# Recognition of a Bacterial DUF503 Domain-Containing Protein by a Nanobody

The target is a DUF503 domain-containing protein from bacteria, and the binder is a nanobody. Residues are numbered sequentially along each chain as shown.

Target sequence: MKLGTLRIVLQIPQSRSLKTKRQVVKSLKDKLKNRFNISVAEVDDNDLWQRATLGVAIVANEQVFIDQVLESVENYIASNPEVIIVDCEKAFY

Starting nanobody sequence: QVQLQESGGGLVQAGGSLRLSCAVSGITFSDAWMYWYRQAPGKQRELVAIIFSDGVTIYADSAKGRFTISRDNTKNTVYLQMDNLKPEDTAVYYCNAAYSKRAYWGQGTQVTVSS

Folding the sequences together gives this model.
Amino acid sequence: MKLGTLRIVLQIPQSRSLKTKRQVVKSLKDKLKNRFNISVAEVDDNDLWQRATLGVAIVANEQVFIDQVLESVENYIASNPEVIIVDCEKAFY
Amino acid sequence: QVQLQESGGGLVQAGGSLRLSCAVSGITFSDAWMYWYRQAPGKQRELVAIIFSDGVTIYADSAKGRFTISRDNTKNTVYLQMDNLKPEDTAVYYCNAAYSKRAYWGQGTQVTVSS
Repeated sequence: MKLGTLRIVLQIPQSRSLKTKRQVVKSLKDKLKNRFNISVAEVDDNDLWQRATLGVAIVANEQVFIDQVLESVENYIASNPEVIIVDCEKAFY
Repeated sequence: QVQLQESGGGLVQAGGSLRLSCAVSGITFSDAWMYWYRQAPGKQRELVAIIFSDGVTIYADSAKGRFTISRDNTKNTVYLQMDNLKPEDTAVYYCNAAYSKRAYWGQGTQVTVSS
């Protein structure tokens, strides 16, 4: 059993309120869970209007597969025009 | 036995085009997620493009607007159309499948873009 995590810091440059930020983050989390078999949550910057930090986790038997899924998640988020990835940290356990 | 076989690489002038193909056997291809990666000499392997089983595509920034990934489930084949090629696109290009929670790799095909 292997565990992989991804910590992604996002900017949301068109957001003008906490409400708008939360709508963008919720939409992104829903899209991620629909596409990928992962756990995802906002884990920092919850009160900021133009910034969110997401945590992603996946369990599988092979680290190579986990790494590929997390890379796919990162690129999927990068394709979303509403967000900009500022930082991304991957870890394996 | 799973096999991925790339073809279509070669030498091309800058500004030119190539179409890579990857024939896949030994899996239910229509359920697989298909990837193109590349590795230039002395660099780490990098993602180029993804096509999911439902046909949704994702591109790395270096590929956007110039490369197109596609699949033909009747031929168990994934393609990478590469247009407006640049010398920095020179690399070994690898086909990859994510299927049944495993990753499978092809042997790669060389693409060389001369200036």

Structures and outcomes alike are computed, not measured: each change in binding reflects how a structure prediction model rates the interface of that variant.

## 1. F52D

The starting design is the first incumbent, the name used here for the best design so far. In its CDR2, F52 lays an aromatic ring against the target's R35 and F36. The replacement, F52D, puts a short, negatively charged side chain there.

The F52D variant's predicted binding to the target underperforms the incumbent's, and F52 stays. The model does not settle on a reliable placement for D52, so no new contact can be described. A likely reason is that aspartate cannot replace the packing of an aromatic ring on F36, even with the positive charge of R35 close by.

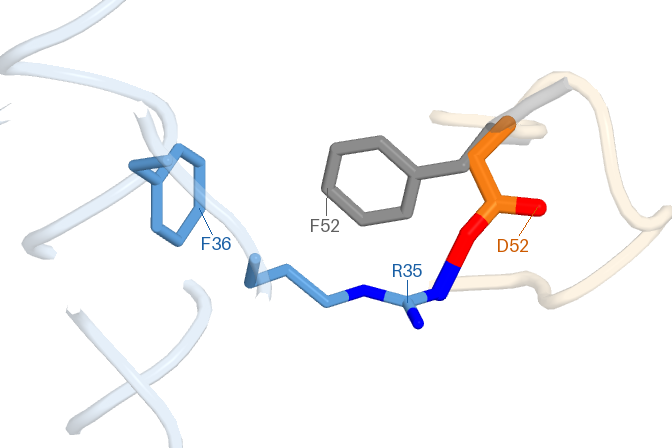
Close-up of F52D beside target residues R35 and F36, with the old side chain in gray, the new one in orange and the target in blue. The close-ups each come from a single predicted structure, whose polar contacts are dashed; the text goes by what most predictions agree on, which may be fewer bonds.

## 2. D54W

D54, also in CDR2, forms a salt bridge with the target's R35. The D54W replacement exchanges this small acid for a large, uncharged aromatic residue.

Of the two, the incumbent and the D54W variant, the better predicted binder is the incumbent, which is kept. The position of W54 is too uncertain to assign it any contacts. The probable cost is the lost charge pairing: tryptophan has no negative charge to offer R35.

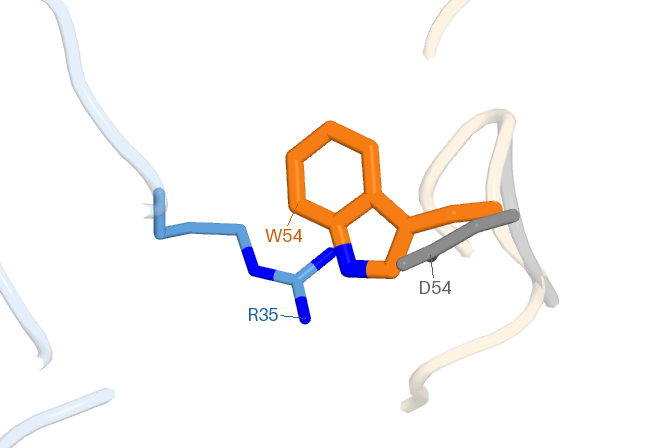
Close-up of D54W near target residue R35, with the variant laid onto the earlier design's pose.

## 3. D54E

The same aspartate is now exchanged for its nearest relative. D54E keeps the negative charge that pairs with the target's R35 but makes the side chain one carbon longer.

The predicted binding call for D54E against the target is a loss, so D54 remains in the incumbent. E54 has no dependable modelled position, and the salt bridge cannot be confirmed. Since the charge is unchanged, the extra length is the likelier problem. A matching charge seems not to be enough here; its reach appears to count as well.

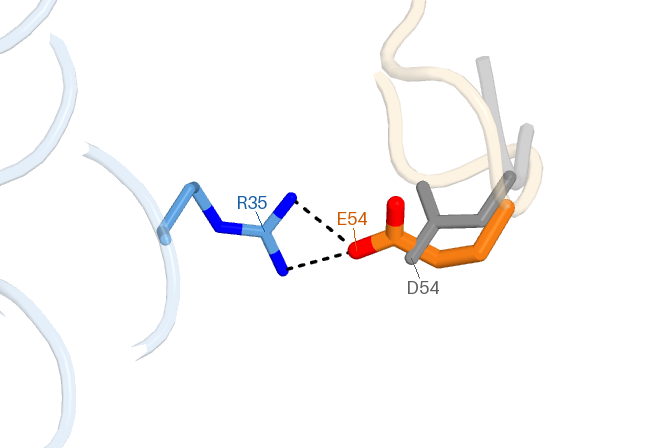
Close-up of D54E near target residue R35.

## 4. A103P

A103 sits in CDR3, where its small methyl group only grazes the target's E62, V64 and Q68. The A103P replacement introduces a larger, nonpolar and more rigid residue.

Computed A103P against the incumbent comes out strongly positive for binding, a large gain, and the variant becomes the new incumbent. P103 now packs against V64 and F65, two hydrophobic residues of the target. The likely reason is the greater nonpolar surface that proline offers them. Its rigidity might also help, but the contacts cannot show that.

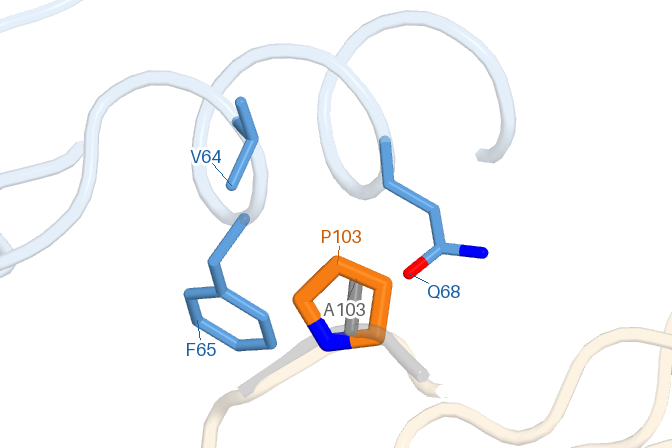
Close-up of A103P beside target residues V64, F65 and Q68.

## 5. Y35K

Y35 lies in CDR1. It packs against the target's Q68 and hydrogen-bonds to S72, so it combines an aromatic surface with a polar group. The Y35K replacement brings in a flexible, positively charged chain.

The Y35K substitution is predicted to reduce affinity for the target by a wide margin, and the incumbent keeps its tyrosine. No trustworthy contacts can be read for K35. Lysine can still form hydrogen bonds, so the likely loss is the flat aromatic surface that rested on Q68.

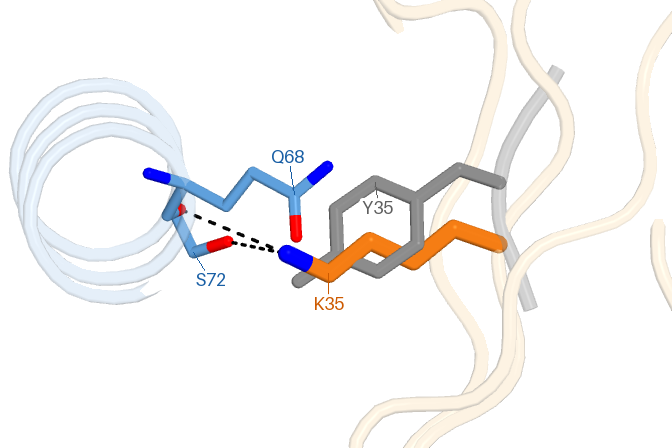
Close-up of Y35K beside target residues Q68 and S72.

## 6. Y35V with F52Y

Two replacements are made together. Y35V removes the CDR1 ring that packs on the target's Q68, along with the hydroxyl that takes part in the hydrogen bond to S72. F52Y keeps an aromatic ring in CDR2, next to R35 and F36, but adds a hydroxyl to it.

Together, Y35V and F52Y leave the binder's predicted hold on the target much looser than the incumbent's, and neither is carried forward. Both new side chains are modelled without certainty. Valine offers neither the ring nor the hydroxyl of Y35, which may explain much of the loss, but the pairing leaves the share due to F52Y unknown.

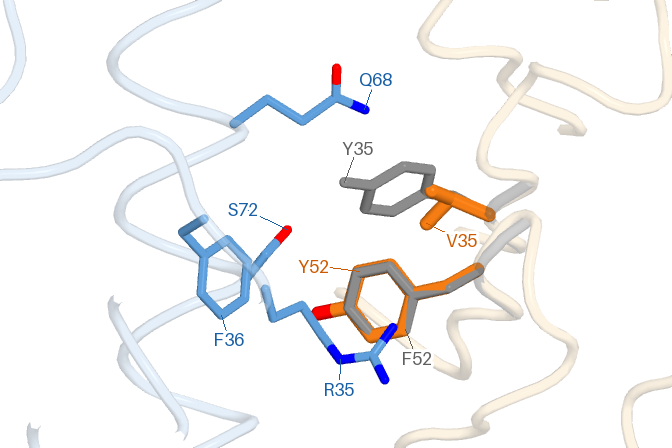
Close-up of F52Y and Y35V beside target residues R35, F36, Q68 and S72, with the variant laid onto the earlier design's pose.

## 7. Y35F with R102Y

Y35F is the most conservative change yet at this CDR1 position: the ring stays and only the hydroxyl goes. It is paired with R102Y in CDR3, where the incumbent's arginine has no more than a slight contact with the target's F65.

The predicted binding of this double variant falls far short of the incumbent's, which remains in place. Neither F35 nor Y102 can be positioned reliably. Phenylalanine cannot make the side-chain hydrogen bond to S72, a plausible source of the loss. R102Y was changed at the same time, however, so the blame cannot be assigned.

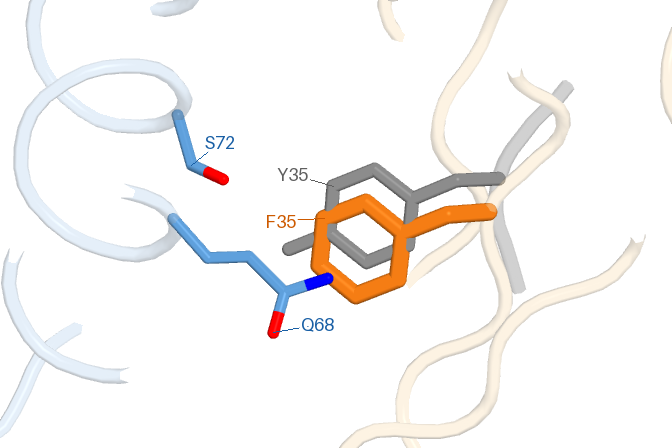
Close-up of Y35F beside target residues Q68 and S72.

## 8. D54T

Attention returns to D54 and its salt bridge with the target's R35. The D54T replacement keeps a small, polar side chain but removes the charge.

Of the incumbent and the D54T variant, the better predicted binder is clearly the incumbent, by a large margin. T54 has no firm modelled contacts. Threonine is close to aspartate in size, so the missing negative charge is the natural suspect. Alongside the tryptophan and glutamate variants, this suggests that the position needs both the charge and the short length of aspartate.

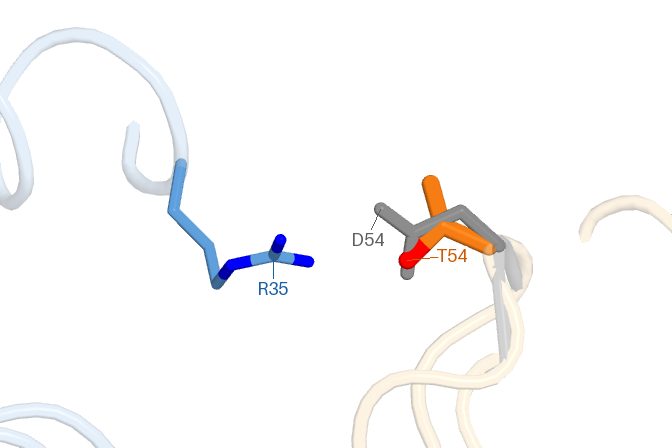
Close-up of D54T near target residue R35, with the variant laid onto the earlier design's pose.

## 9. K101Q

K101, in CDR3, packs against the target's F65 and has no acidic partner among its contacts. The K101Q replacement gives a slightly shorter side chain that is polar but uncharged.

The predicted binding call for K101Q against the target is a gain, and the variant becomes the incumbent. Q101 still packs on F65, so the list of contacts does not explain the improvement. One reasonable inference is that an unpaired positive charge sits poorly against a hydrophobic aromatic residue, and that glutamine keeps the contact without that burden.

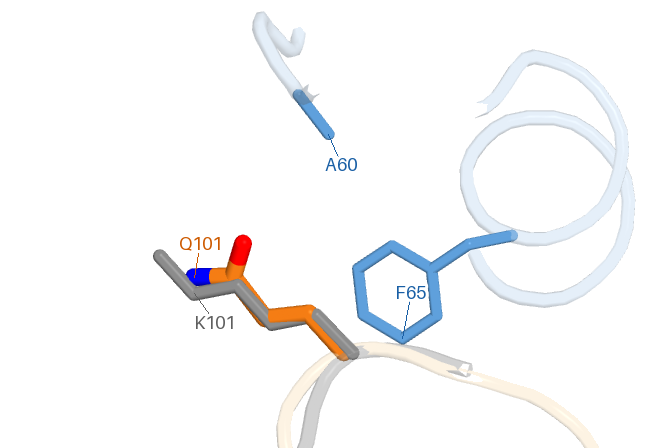
Close-up of K101Q beside target residues A60 and F65.

## 10. P103A

This variant puts alanine back at position 103 while keeping Q101. In the incumbent, P103 packs on the target's V64 and F65.

Computed P103A against the incumbent is strongly negative for binding, and proline stays. A103 makes only glancing contact with E62, V64, F65 and Q68. The result mirrors the earlier exchange at this position, now with a different neighbor at 101. It supports the inference that alanine is too small to cover the target's nonpolar surface here.

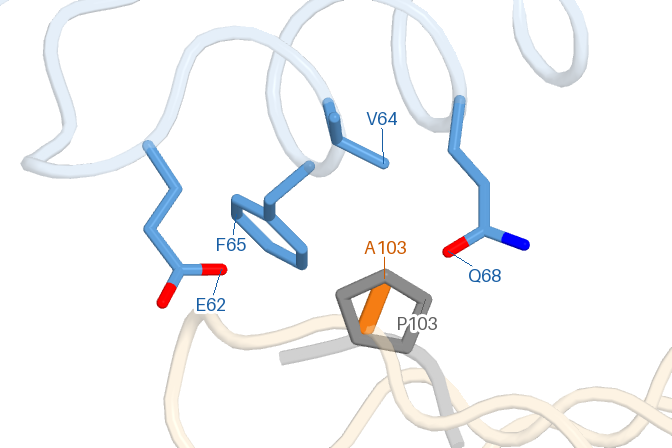
Close-up of P103A beside target residues E62, V64, F65 and Q68.

## 11. M34L

M34 belongs to CDR1 but has no lasting contact with the target. The M34L replacement exchanges one hydrophobic side chain for another of similar size.

The M34L substitution is predicted to be neutral with respect to affinity for the target, and the incumbent is unchanged. L34 makes no lasting contact either. A conservative change away from the interface would be expected to matter little.

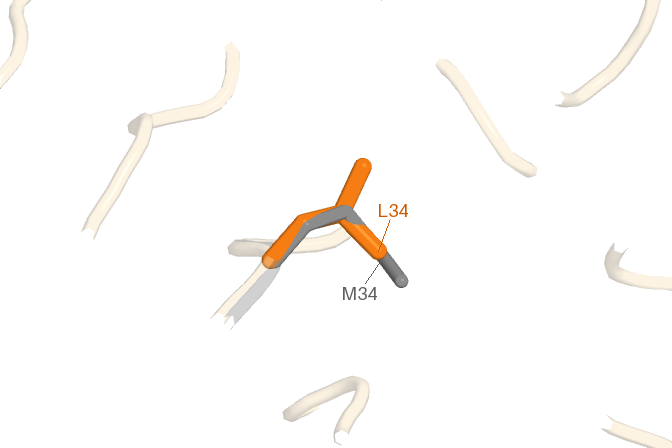
Close-up of M34L, with no target residue near enough to be drawn.

## 12. I58V with A98L

Two replacements are again combined. In CDR2, I58 packs on the target's N75 and Y76, and I58V trims it by one carbon. In CDR3, A98 just brushes Q68, and A98L gives it a much larger hydrophobic side chain.

Together, I58V and A98L leave the binder's predicted hold on the target tighter than the incumbent's, and both are carried forward. V58 keeps the contacts with N75 and Y76, while L98 now packs on F65 and Q68. Elsewhere, R102 loses a salt bridge with E62, and P103 no longer packs on F65. The added nonpolar contact from L98 is a plausible benefit, but the two changes were never separated.

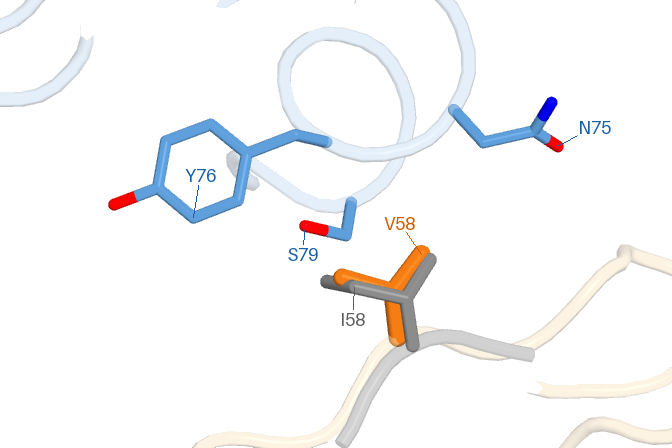
Close-up of I58V beside target residues N75, Y76 and S79.

## 13. R102L

In the incumbent, R102 of CDR3 has only a marginal contact with the target's F65. The R102L replacement removes its positive charge and leaves a hydrophobic side chain.

The R102L variant's predicted binding to the target parallels the incumbent's, which is retained. L102 has equally slight contact with E62 and F65. The likely reason is that a residue so loosely engaged has little to lose, whatever its charge.

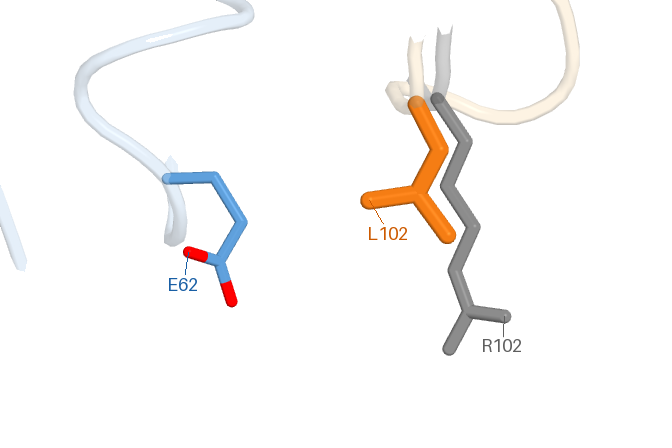
Close-up of R102L near target residue E62.

## 14. V58P with N96Q

V58, in CDR2, packs on the target's N75 and Y76, and V58P replaces it with a rigid proline. N96, in CDR3, hydrogen-bonds to Q68, and N96Q lengthens that side chain while keeping its amide.

Of this double variant and the incumbent, the better predicted binder is the incumbent, by a large margin. P58 keeps N75 but loses Y76, while Q96 still hydrogen-bonds to Q68. W33, I50 and F52 pick up contacts with R35, N75 and S72 respectively, yet Y35 no longer packs on Q68 and Y37 loses its contacts with E71. A disturbance of these tyrosines may underlie the loss, but either replacement could be its source.

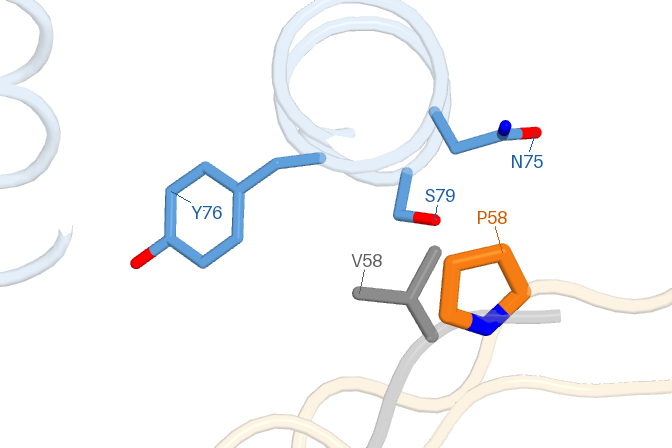
Close-up of V58P beside target residues N75, Y76 and S79.

## 15. N96K

N96 is now changed alone. Its hydrogen bond to the target's Q68 is the contact at stake, and N96K substitutes a longer, positively charged side chain with the acidic E71 nearby.

The predicted binding call for N96K against the target is a large loss, and N96 stays. On paper K96 does well: it keeps the hydrogen bond to Q68 and adds a salt bridge with E71, and P103 gains packing on Q68. However, Y35 stops packing on Q68, and Y37 loses its hydrogen bond to the same residue. Perhaps the bulkier lysine crowds these tyrosines, a cost the new salt bridge does not repay.

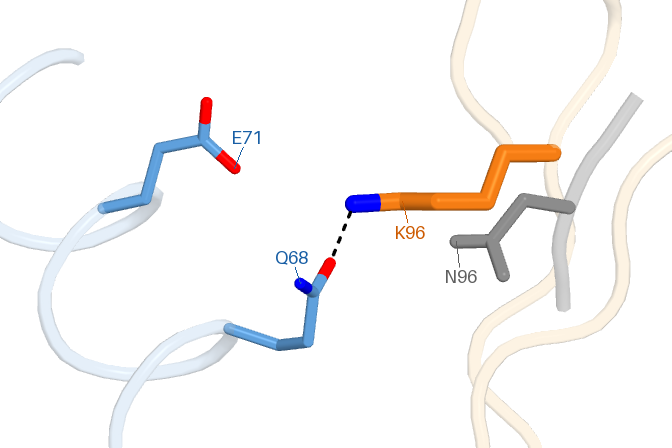
Close-up of N96K beside target residues Q68 and E71.

## 16. W33Y with P103L

W33, in CDR1, packs on the target's F36, and W33Y gives it a smaller aromatic ring with a hydroxyl. P103, in CDR3, packs on V64, and P103L gives it a flexible hydrophobic side chain.

Computed W33Y with P103L against the incumbent is flat for binding, so the incumbent stands. Y33 packs on R35 and hydrogen-bonds to its backbone, while L103 packs on F65 and Q68. Other contacts shift too, including the loss of L98's packing on Q68. Each new side chain resembles the old one in character, which may be why binding holds, though opposing effects could also cancel.

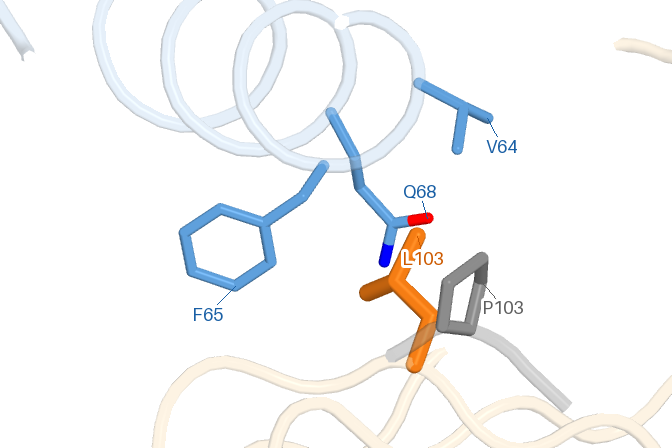
Close-up of P103L beside target residues V64, F65 and Q68.

## 17. L98Y

L98, in CDR3, packs on the target's F65 and Q68. The L98Y replacement installs a larger aromatic side chain bearing a hydroxyl.

The L98Y substitution is predicted to reduce affinity for the target strongly, and leucine is kept. Y98 still packs on F65 but trades Q68 for V69, and L47 gains packing on E71. These contacts do not account for so large a drop. Tyrosine may simply be too bulky for the space leucine fills.

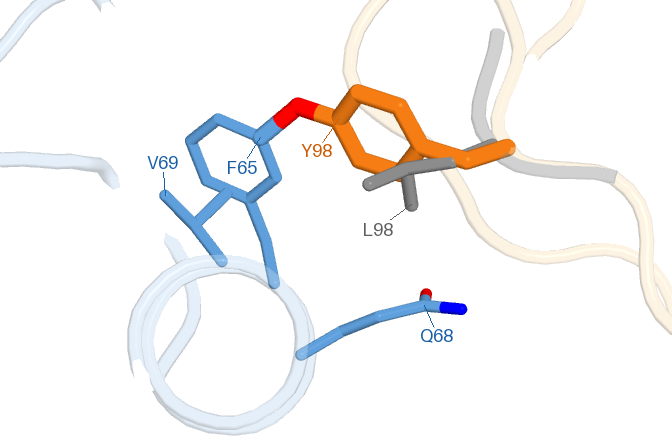
Close-up of L98Y beside target residues F65, Q68 and V69.

## The final design

The last incumbent is the best design overall, and its predicted binding is far better than that of the starting nanobody. It carries four replacements: I58V, A98L, K101Q and A103P.

Final nanobody sequence: QVQLQESGGGLVQAGGSLRLSCAVSGITFSDAWMYWYRQAPGKQRELVAIIFSDGVTVYADSAKGRFTISRDNTKNTVYLQMDNLKPEDTAVYYCNALYSQRPYWGQGTQVTVSS

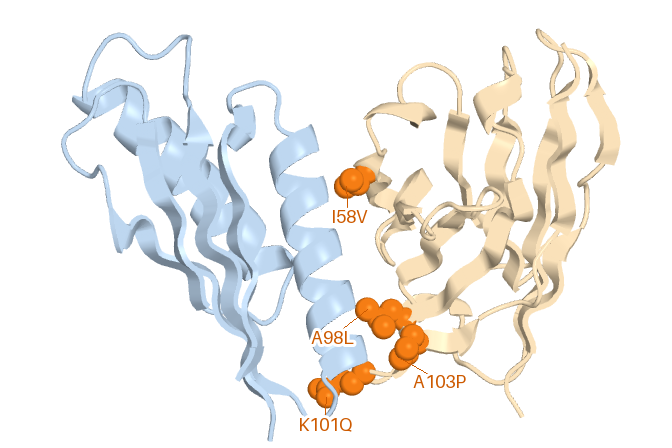
The whole final complex, with the target in pale blue, the binder in pale orange and the side chains that differ from the start as orange spheres.

## What this target wants from a binder

The predictions favor a short acid opposite the target's R35. D54 fills that role, and a longer acid, a neutral polar residue and a large aromatic all do worse. Beside it, F36 suits aromatic packing from W33 and F52. A charge at 52 is unfavorable, while tyrosine at 33 is tolerated, at least alongside P103L.

At Q68 and S72, the predictions favor tyrosine at 35, with both its ring and its hydroxyl. Lysine fails there alone; valine and phenylalanine fail only in pairs, so their verdicts are less certain. N96 should stay compact: lysine is costly despite its added salt bridge, and glutamine is untested on its own.

Around V64 and F65, the surface calls for fitted nonpolar side chains from CDR3. Proline at 103 is clearly favored over alanine, and leucine may serve as well. Leucine at 98 is favored over tyrosine, and uncharged glutamine at 101 over lysine. Near N75 and Y76, a small branched hydrophobic at 58 fits, while proline there is suspect.

Position 102 accepts arginine or leucine, so it offers little leverage. The broader caution is to avoid unpaired charge, excess bulk and any change that disturbs Y35 or Y37, even when it promises a new contact.